# A nanobody interface with an Acinetobacter AlpA family regulator

The site considered here, on an AlpA family transcriptional regulator from Acinetobacter, mixes aliphatic and aromatic side chains on helices with arginines in the adjoining loops. A binder must therefore shield nonpolar surface from water while leaving nearby charges either paired or solvated. All structures and effects described below are computed predictions, and none rests on a binding measurement.

Target sequence: MSSCKTHTKSNEIYQFLNKKTVCKLLRISINELREQELKDDLFPRGIKSGMSKQCGVKYRYDEIIDWHLKELARRQ

Starting nanobody (VHH): QLQLVESGGGLVQAGGSLRLSCTASGSVDDMGWFRQGPGKEREFVAYIITLIGKIYYADSVKGRFTISRDNAKNTLYLQMNSLKSEDTAVYYCAAQDEGFSLWPVWGKGTRVTVSS

Folding the sequences together gives this model.
Amino acid sequence: MSSCKTHTKSNEIYQFLNKKTVCKLLRISINELREQELKDDLFPRGIKSGMSKQCGVKYRYDEIIDWHLKELARRQ
Amino acid sequence: QLQLVESGGGLVQAGGSLRLSCTASGSVDDMGWFRQGPGKEREFVAYIITLIGKIYYADSVKGRFTISRDNAKNTLYLQMNSLKSEDTAVYYCAAQDEGFSLWPVWGKGTRVTVSS
Repeated sequence: MSSCKTHTKSNEIYQFLNKKTVCKLLRISINELREQELKDDLFPRGIKSGMSKQCGVKYRYDEIIDWHLKELARRQ
Repeated sequence: QLQLVESGGGLVQAGGSLRLSCTASGSVDDMGWFRQGPGKEREFVAYIITLIGKIYYADSVKGRFTISRDNAKNTLYLQMNSLKSEDTAVYYCAAQDEGFSLWPVWGKGTRVTVSS
């Protein structure tokens, strides 16, 4: 991942999460993350910061948290 | 089985304060408060995410509500100040353990009524 660049401006700090951290935070497997991305139009979309396969998908921390808290409220 | 017991609800006049408590019977990781007003869907109020050590508040309660946790007592608190009629709801404690569980454990709720 060392060759990938961020596009975040310095005066506003956005935290980005890789897939493994998203799964840990949401308490889901990699397969469940994939299913969530495929079937939920409101789930945050991953962002690739470069063209290389080494540039993994990143998720905005604030979007993941917002989705997580809304999803917890719906689950019974 | 993990159980969550809320207390501290009641009737209070607008502008007043209330403190809710939630005691967990066992080990918990993330904890928070949700509420359901009359005829409304359950909504997030405040939540502590242990992985990143951060506290989150719904926009409607920021600056008025404070969530805190006493790990020694296994108890979560919600201090509610400057209460408004729209804060009227059943308040639910929710918790997630460190296991692989997609579903939170819910308490039975405590009713808060804010009269104008």

Numbering is sequential along each chain and follows no antibody scheme. Target residues are always identified as such, and all others belong to the binder. Each mutant is made from the current lead, the best design up to that point.

## The long binder loop and the surface around target Tyr61

The first mutant combines Phe100Arg and Ser101Gly. Phe100 has no lasting contact with the target, and Ser101 only grazes target Arg27. The mutant is predicted to bind far more tightly and becomes the current lead. Neither new residue makes a firm contact, but Gln96 gains a hydrogen bond to target His68, Leu102 reaches target Trp67 and Arg42 meets target Gln76, while Asp97 loses its backbone hydrogen bond to target Arg27. The benefit seems indirect, perhaps because glycine permits a backbone shape that seats the loop better.

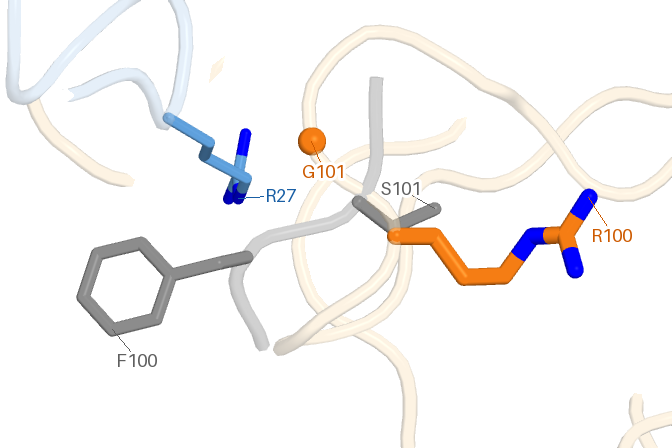
Phe100Arg and Ser101Gly near target Arg27, with the old binder laid onto the new pose, old side chains in gray, new ones in orange and the target in blue. Only one of the repeated predictions is pictured each time, with dashes for its possible hydrogen bonds; a bond that most other predictions lack is treated as absent in the text.

Gly101Tyr and Trp103Gln replace a glycine at the edge of target Leu26 and Arg27 and a tryptophan resting on target Arg75. Predicted binding is weaker. Tyr101 lies against target Arg27 and Ile28, but Gln103 has no steady partner and Gln96 loses target His68 and Leu72. The added ring may gain its contacts by displacing the rest of the loop.

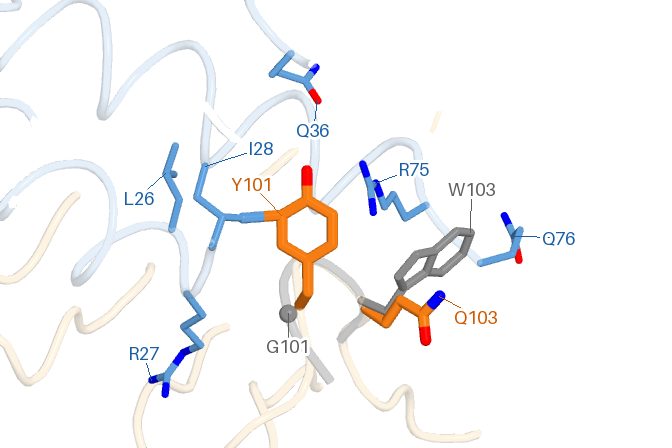
Gly101Tyr and Trp103Gln with target Leu26, Arg27, Ile28 and Arg75.

Ile52Gly removes a side chain touching target Tyr61, while Leu102Tyr enlarges one lodged among target Leu26, Ile28, Trp67 and Arg75. This pair underperforms by a wide margin in silico. Gly52 makes no stable contact, Tyr102 shifts to target His68, Glu71 and Leu72, and Asp29 loses its salt bridge to target Arg27. Lost packing and a poorly fitting ring are both plausible causes.

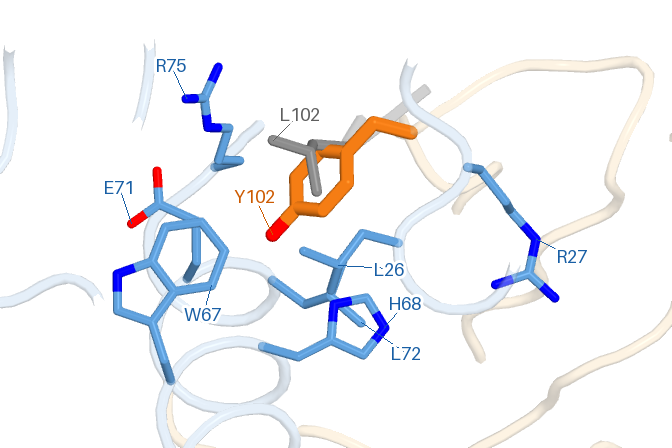
Leu102Tyr among target Leu26, Trp67, His68, Glu71, Leu72 and Arg75.

In the next mutant, Ile52Leu reshapes the side chain on target Tyr61, and Asp97Thr replaces an acid with no steady target partner. The edits are expected to help, and both pass into the current lead. Leu52 spans target Leu25 and Tyr61, whereas Thr97 merely brushes target Arg27. Leucine branches farther from the backbone than isoleucine and may fit this nonpolar surface better, although its effect is not isolated.

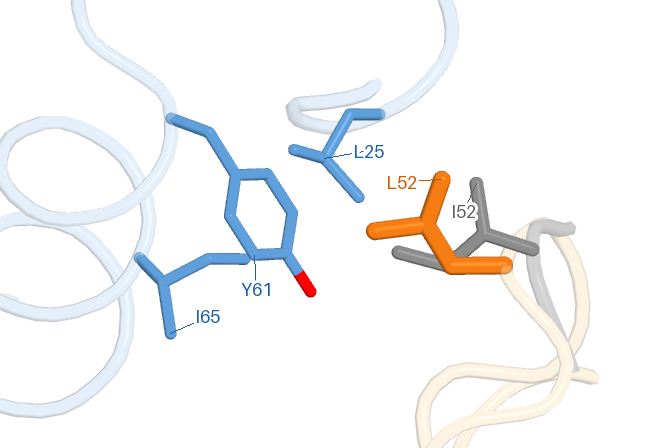
Ile52Leu beside target Leu25, Tyr61 and Ile65.

Tyr47Thr shortens a residue covering target Leu69 and Leu72, and Lys54Tyr replaces one that scarcely reaches target Tyr61. Predicted binding is much weaker. Tyr54 now leans on target Tyr61, but Thr47 retains only target Leu69. A small, partly polar side chain probably cannot shield these leucines as the broad ring does.

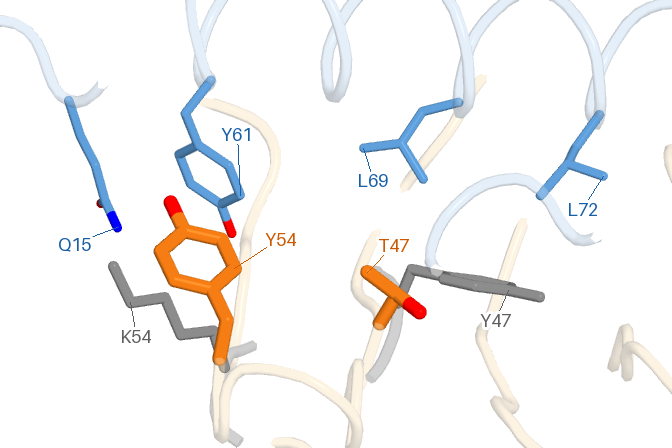
Tyr47Thr and Lys54Tyr with target Gln15, Tyr61, Leu69 and Leu72.

## The helical face around target His68 and Leu72

Thr50Val, Gln96Leu and Leu102Met come together. Thr50 has no persistent contact, Gln96 touches target Arg27 and Leu72 and hydrogen bonds to target His68, and Leu102 sits against target Leu26, Ile28, Trp67 and Arg75. The mutant outperforms the current lead in silico and takes its place.

Val50 still lacks a steady partner, and Leu96 keeps the packing without the hydrogen bond. Met102 exchanges target Ile28 for target His68 and Glu71 and adds a backbone hydrogen bond to target Arg75. Arg42 now bonds to the backbone of target Ala73 and Arg75. Flexible, unbranched methionine may follow this uneven surface more closely, but the gain belongs to the edits as a group.

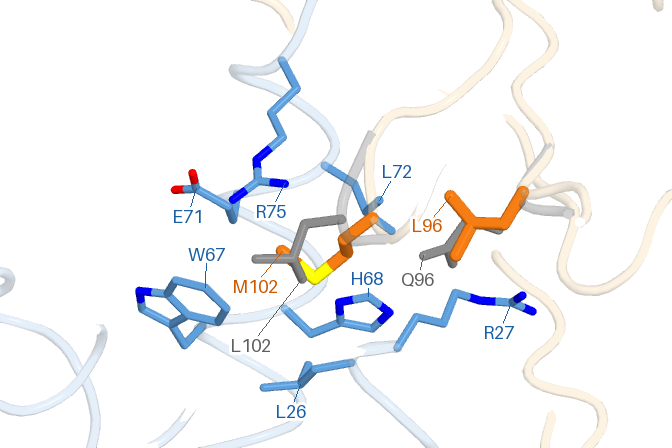
Leu102Met and Gln96Leu with target Leu26, Arg27, Trp67, His68, Glu71, Leu72 and Arg75.

Ile49Leu alters a contact with target Leu25, and Tyr56Trp replaces a ring that covers target Tyr61, Ile65 and Leu69 and hydrogen bonds to the first of these. The result is predicted to bind more weakly. Leu49 moves to target Tyr61 and Ile65, and Trp56 adds target Asp62 but loses the hydrogen bond. Extra surface apparently does not repay the interactions given up.

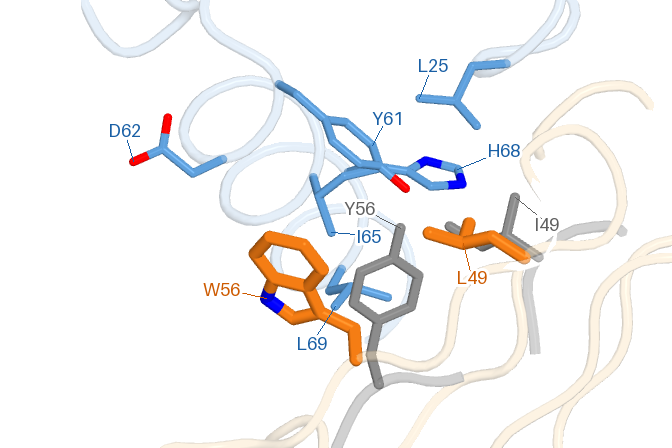
Tyr56Trp and Ile49Leu near target Leu25, Tyr61, Asp62, Ile65 and Leu69.

Asp29Trp replaces an acid paired with target Arg27, while Leu96Tyr enlarges a residue touching target Arg27 and Leu72. Together they are expected to hurt greatly. Trp29 hardly meets the arginine, and Tyr96 reaches target His68 as Met102 loses target Leu26, Trp67 and His68. The missing salt bridge and crowding of the methionine could each contribute.

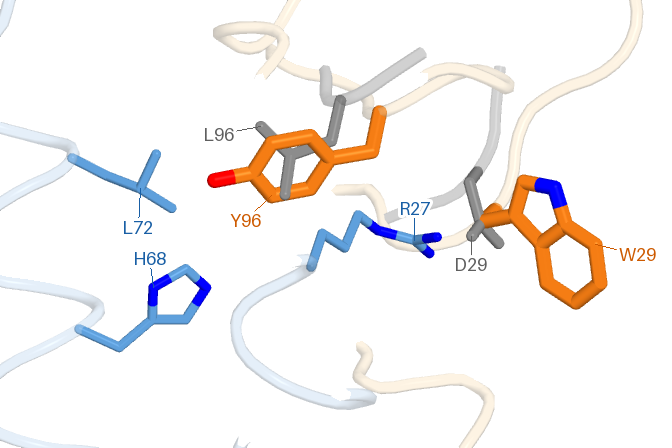
Leu96Tyr and Asp29Trp with target Arg27, His68 and Leu72.

Ile49Thr and Pro104Ala change an isoleucine on target Leu25 and a proline against target Leu72 and Arg75. Predicted binding is far weaker. Thr49 only skims target Ile65 and Ala104 only skims target Leu72, with which Leu96 also loses contact. Both edits remove nonpolar surface, and losing the proline ring may additionally loosen the loop.

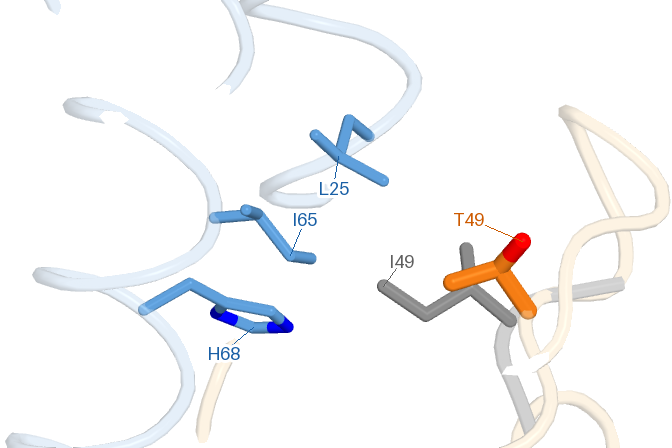
Ile49Thr beside target Leu25, Ile65 and His68.

The combination of Asp30Gly, Met102Gly and Pro104Gln affects a salt bridge to target Arg27, the methionine's contacts around target Trp67, and the proline's packing against target Leu72 and Arg75. It underperforms severely in silico. The binder cannot be placed reliably, so its new contacts are unknown. Removing several anchoring side chains at once is a likely cause.

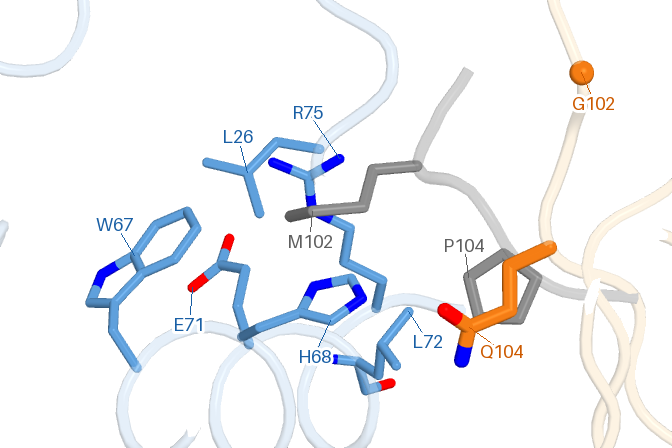
Met102Gly and Pro104Gln, laid onto the earlier design's pose, with target Leu26, Trp67, Leu72 and Arg75.

Ile49Met, Leu96Asp and Gly101Gln act on the contact with target Leu25, the packing against target Arg27 and Leu72, and a glancing approach to target Arg27, respectively. This mutant is predicted to bind much more weakly. Met49 extends to target Ile65 and His68, and Gln101 hydrogen bonds to target Glu32. However, Asp96 leaves target Leu72 without forming a salt bridge to target Arg27, and Arg42 loses its bonds to the target backbone. An unpaired carboxylate in place of nonpolar packing may outweigh the new contacts.

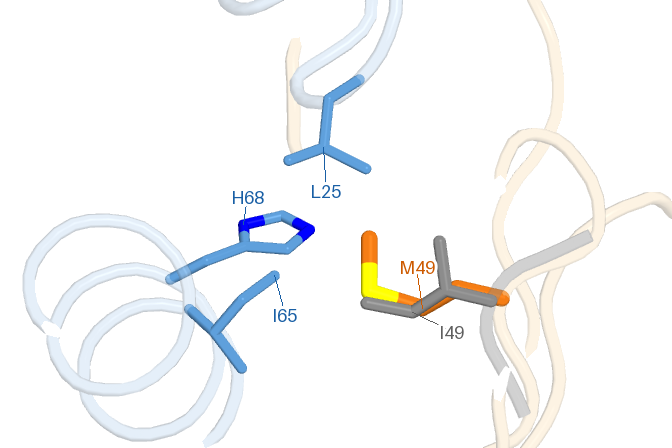
Ile49Met with target Leu25, Ile65 and His68.

Leu52Ile restores the starting residue at a position touching target Leu25, and Pro104Lys replaces the proline on target Leu72 and Arg75. The pair is expected to hurt substantially. Lys104 keeps both contacts and hydrogen bonds to the backbone of those residues, but Ile52 turns to target Tyr61, and Ile49 also leaves target Leu25. Poorer coverage of that leucine or a less rigid loop could explain the loss.

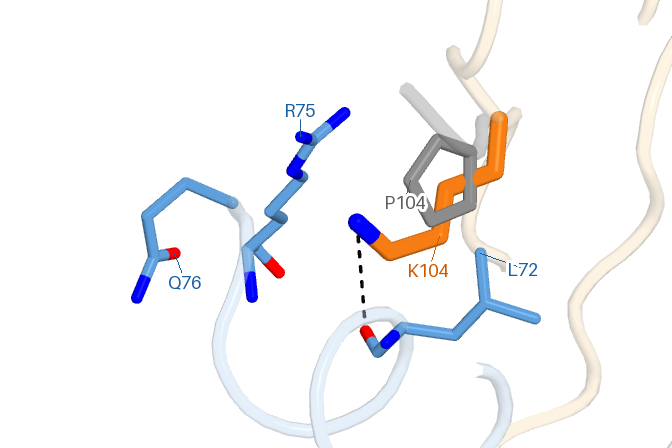
Pro104Lys beside target Leu72, Arg75 and Gln76.

Asp30Leu, Leu52Ser and Gly101Lys replace an acid bridged to target Arg27, a leucine on target Leu25 and the glycine bordering target Arg27. Much weaker binding is predicted, and no dependable pose emerges. In chemical terms, the edits remove a negative charge and add a positive one near the arginine, while making a nonpolar contact polar. Any of these could be costly.

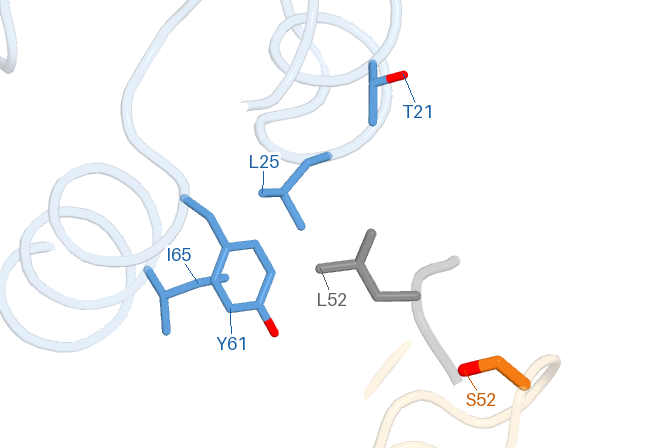
Leu52Ser, laid onto the earlier design's pose, with target Thr21, Leu25, Tyr61 and Ile65.

## Target Arg75 and the margins of the site

Gly99Ala changes a residue without a steady target contact, and Trp103Asn replaces the ring on target Arg75. Predicted binding is essentially unchanged, so the current lead stays. Asn103 hydrogen bonds to that arginine, while Met102 loses its own backbone bond to it, suggesting a roughly even exchange.

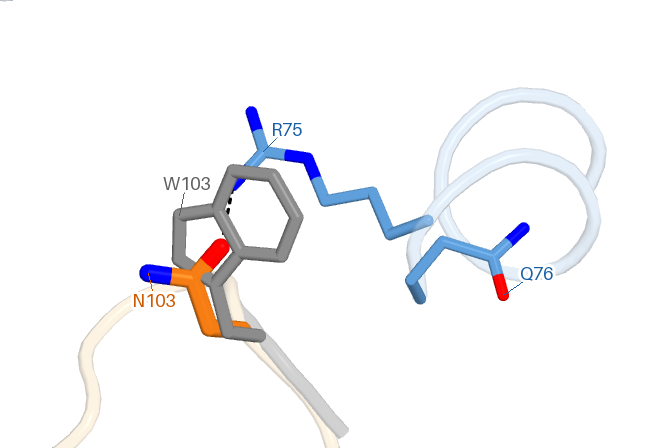
Trp103Asn, from the mutant carrying Gly99Ala, with target Arg75 and Gln76.

Trp103Asn, again at target Arg75, is next paired with Ile55Ala, at a position with no stable contact. The mutant performs about as well as the current lead in silico and is not carried forward. The same exchange of hydrogen bonds appears, and Ala55 stays unengaged, so the isoleucine seems to add little at the interface.

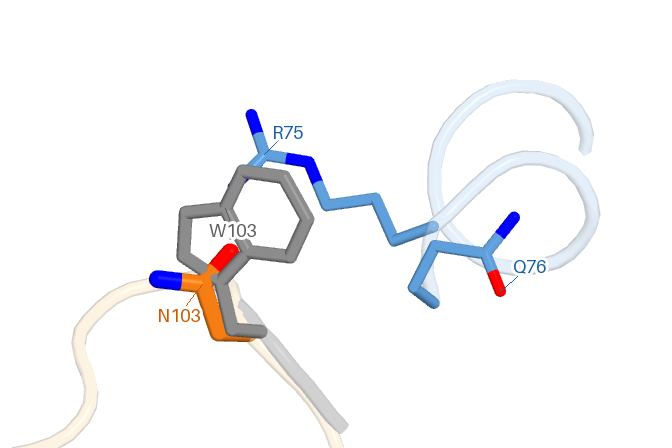
Trp103Asn, from the mutant carrying Ile55Ala, with target Arg75 and Gln76.

Val28Thr, at another position lacking a regular partner, accompanies the same Trp103Asn edit over target Arg75. The edits are expected neither to help nor to hurt, and the current lead is retained. Thr28 gains no contact, and Asn103 again bonds to the arginine. Agreement across these backgrounds suggests that the indole ring is dispensable.

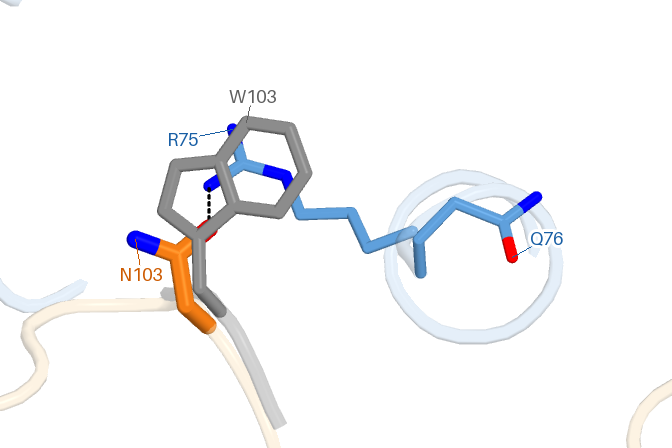
Trp103Asn, from the mutant carrying Val28Thr, with target Arg75 and Gln76.

Gly101Glu and Trp103Phe alter the faint contact with target Arg27 and the packing against target Arg75. The mutant is predicted to bind more weakly. Phe103 preserves the packing, Glu101 forms no salt bridge, and Asp29 no longer packs against target Arg27. These modest changes do not clearly explain the result, though the tolerance of position 103 for asparagine casts suspicion on the loss of glycine.

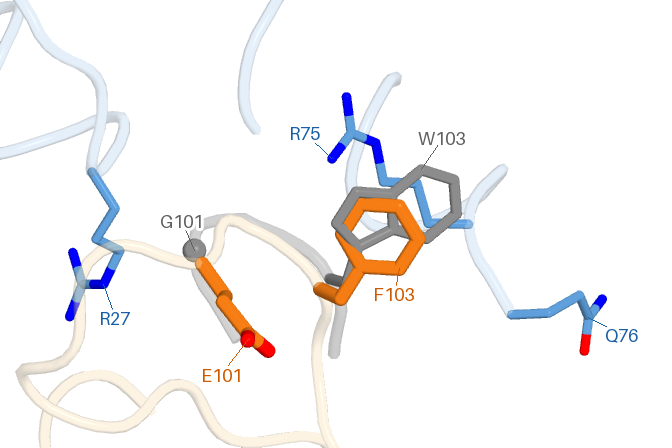
Trp103Phe and Gly101Glu with target Arg27, Arg75 and Gln76.

Lys54Phe and Gly101Gln replace residues that lightly touch target Tyr61 and Arg27, respectively. In silico, this mutant underperforms markedly. Phe54 settles against target Tyr61, the Gln101 backbone bonds to target Arg27, and Arg100 forms a salt bridge with target Glu32. Meanwhile, Asp29 loses its packing and Arg42 its bonds to the target backbone, so the gains may come with a less favorable seating of the binder.

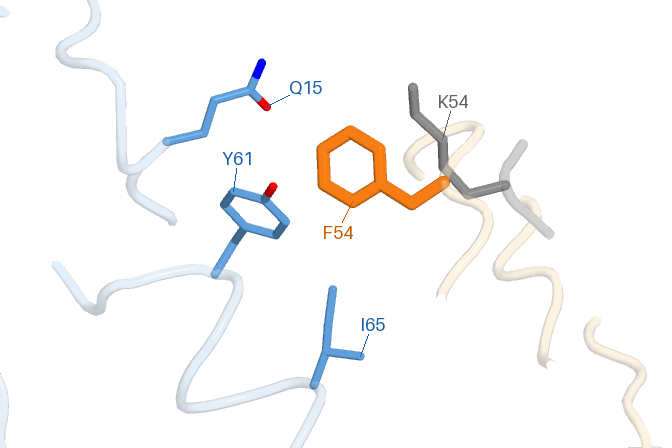
Lys54Phe near target Gln15, Tyr61 and Ile65.

Leu96Gln, Gly99Ser and Trp103Asn change the leucine on target Arg27 and Leu72, an unengaged glycine, and the ring on target Arg75. Predicted binding is about the same, and the edits are not kept. Gln96 holds both contacts, Asn103 bonds to target Arg75, and Glu98 gains a salt bridge to target Arg27, while Met102 shifts toward target Ile28. Leucine at position 96 thus appears unnecessary, unless the other changes compensate.

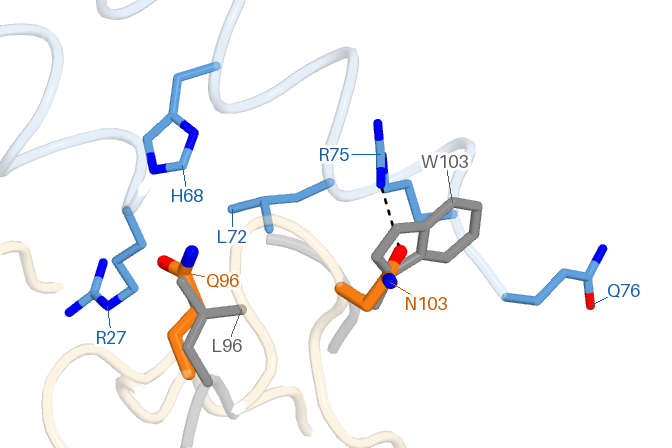
Leu96Gln and Trp103Asn with target Arg27, His68, Leu72, Arg75 and Gln76.

## The interface as a whole

The best design carries Thr50Val, Ile52Leu, Gln96Leu, Asp97Thr, Phe100Arg, Ser101Gly and Leu102Met. It is predicted to bind far more tightly than the starting nanobody, and its interface is modelled with confidence.

Final sequence: QLQLVESGGGLVQAGGSLRLSCTASGSVDDMGWFRQGPGKEREFVAYIIVLLGKIYYADSVKGRFTISRDNAKNTLYLQMNSLKSEDTAVYYCAALTEGRGMWPVWGKGTRVTVSS

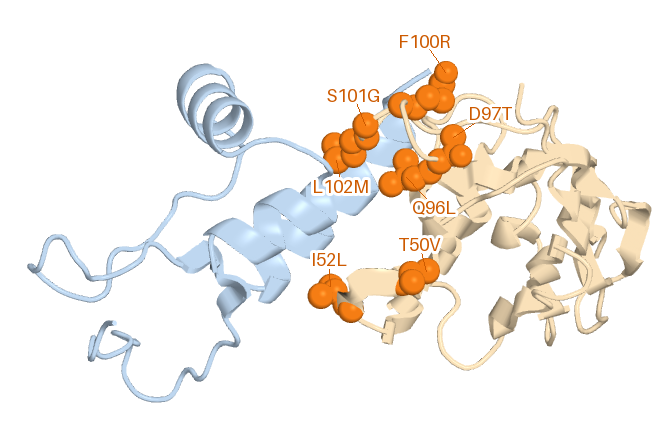
The whole final complex, with the target in pale blue, the binder in pale orange and side chains that differ from the start as orange spheres.

The predictions favor a closely fitted nonpolar center. Ile49, Leu51 and Leu52 cover target Leu25, while Phe34, Phe44, Tyr47 and Pro104 between them cover target Leu69 and Leu72. Tyr56 combines packing with a hydrogen bond to target Tyr61, and a flexible methionine at position 102 reaches from target Leu26 to target Arg75. At the edges, the predictions favor acids at positions 29 and 30 for target Arg27, and hydrogen bonds from Arg42 and Trp106 to the backbone around target Arg75.

Glycine is preferred at position 101, whereas position 96 appears to accept leucine or glutamine and position 103 tryptophan or asparagine. Because the edits come in groups, individual penalties remain inferences. With that caution, the predictions argue against larger residues at 101, aromatic rings at 54, 96 or 102, an acid at 96, small residues at 47 or 52, and replacement of Ile49, Tyr56, Pro104 or the acids at 29 and 30. They generally favor preserving the existing packing and salt bridges over adding contacts that displace them.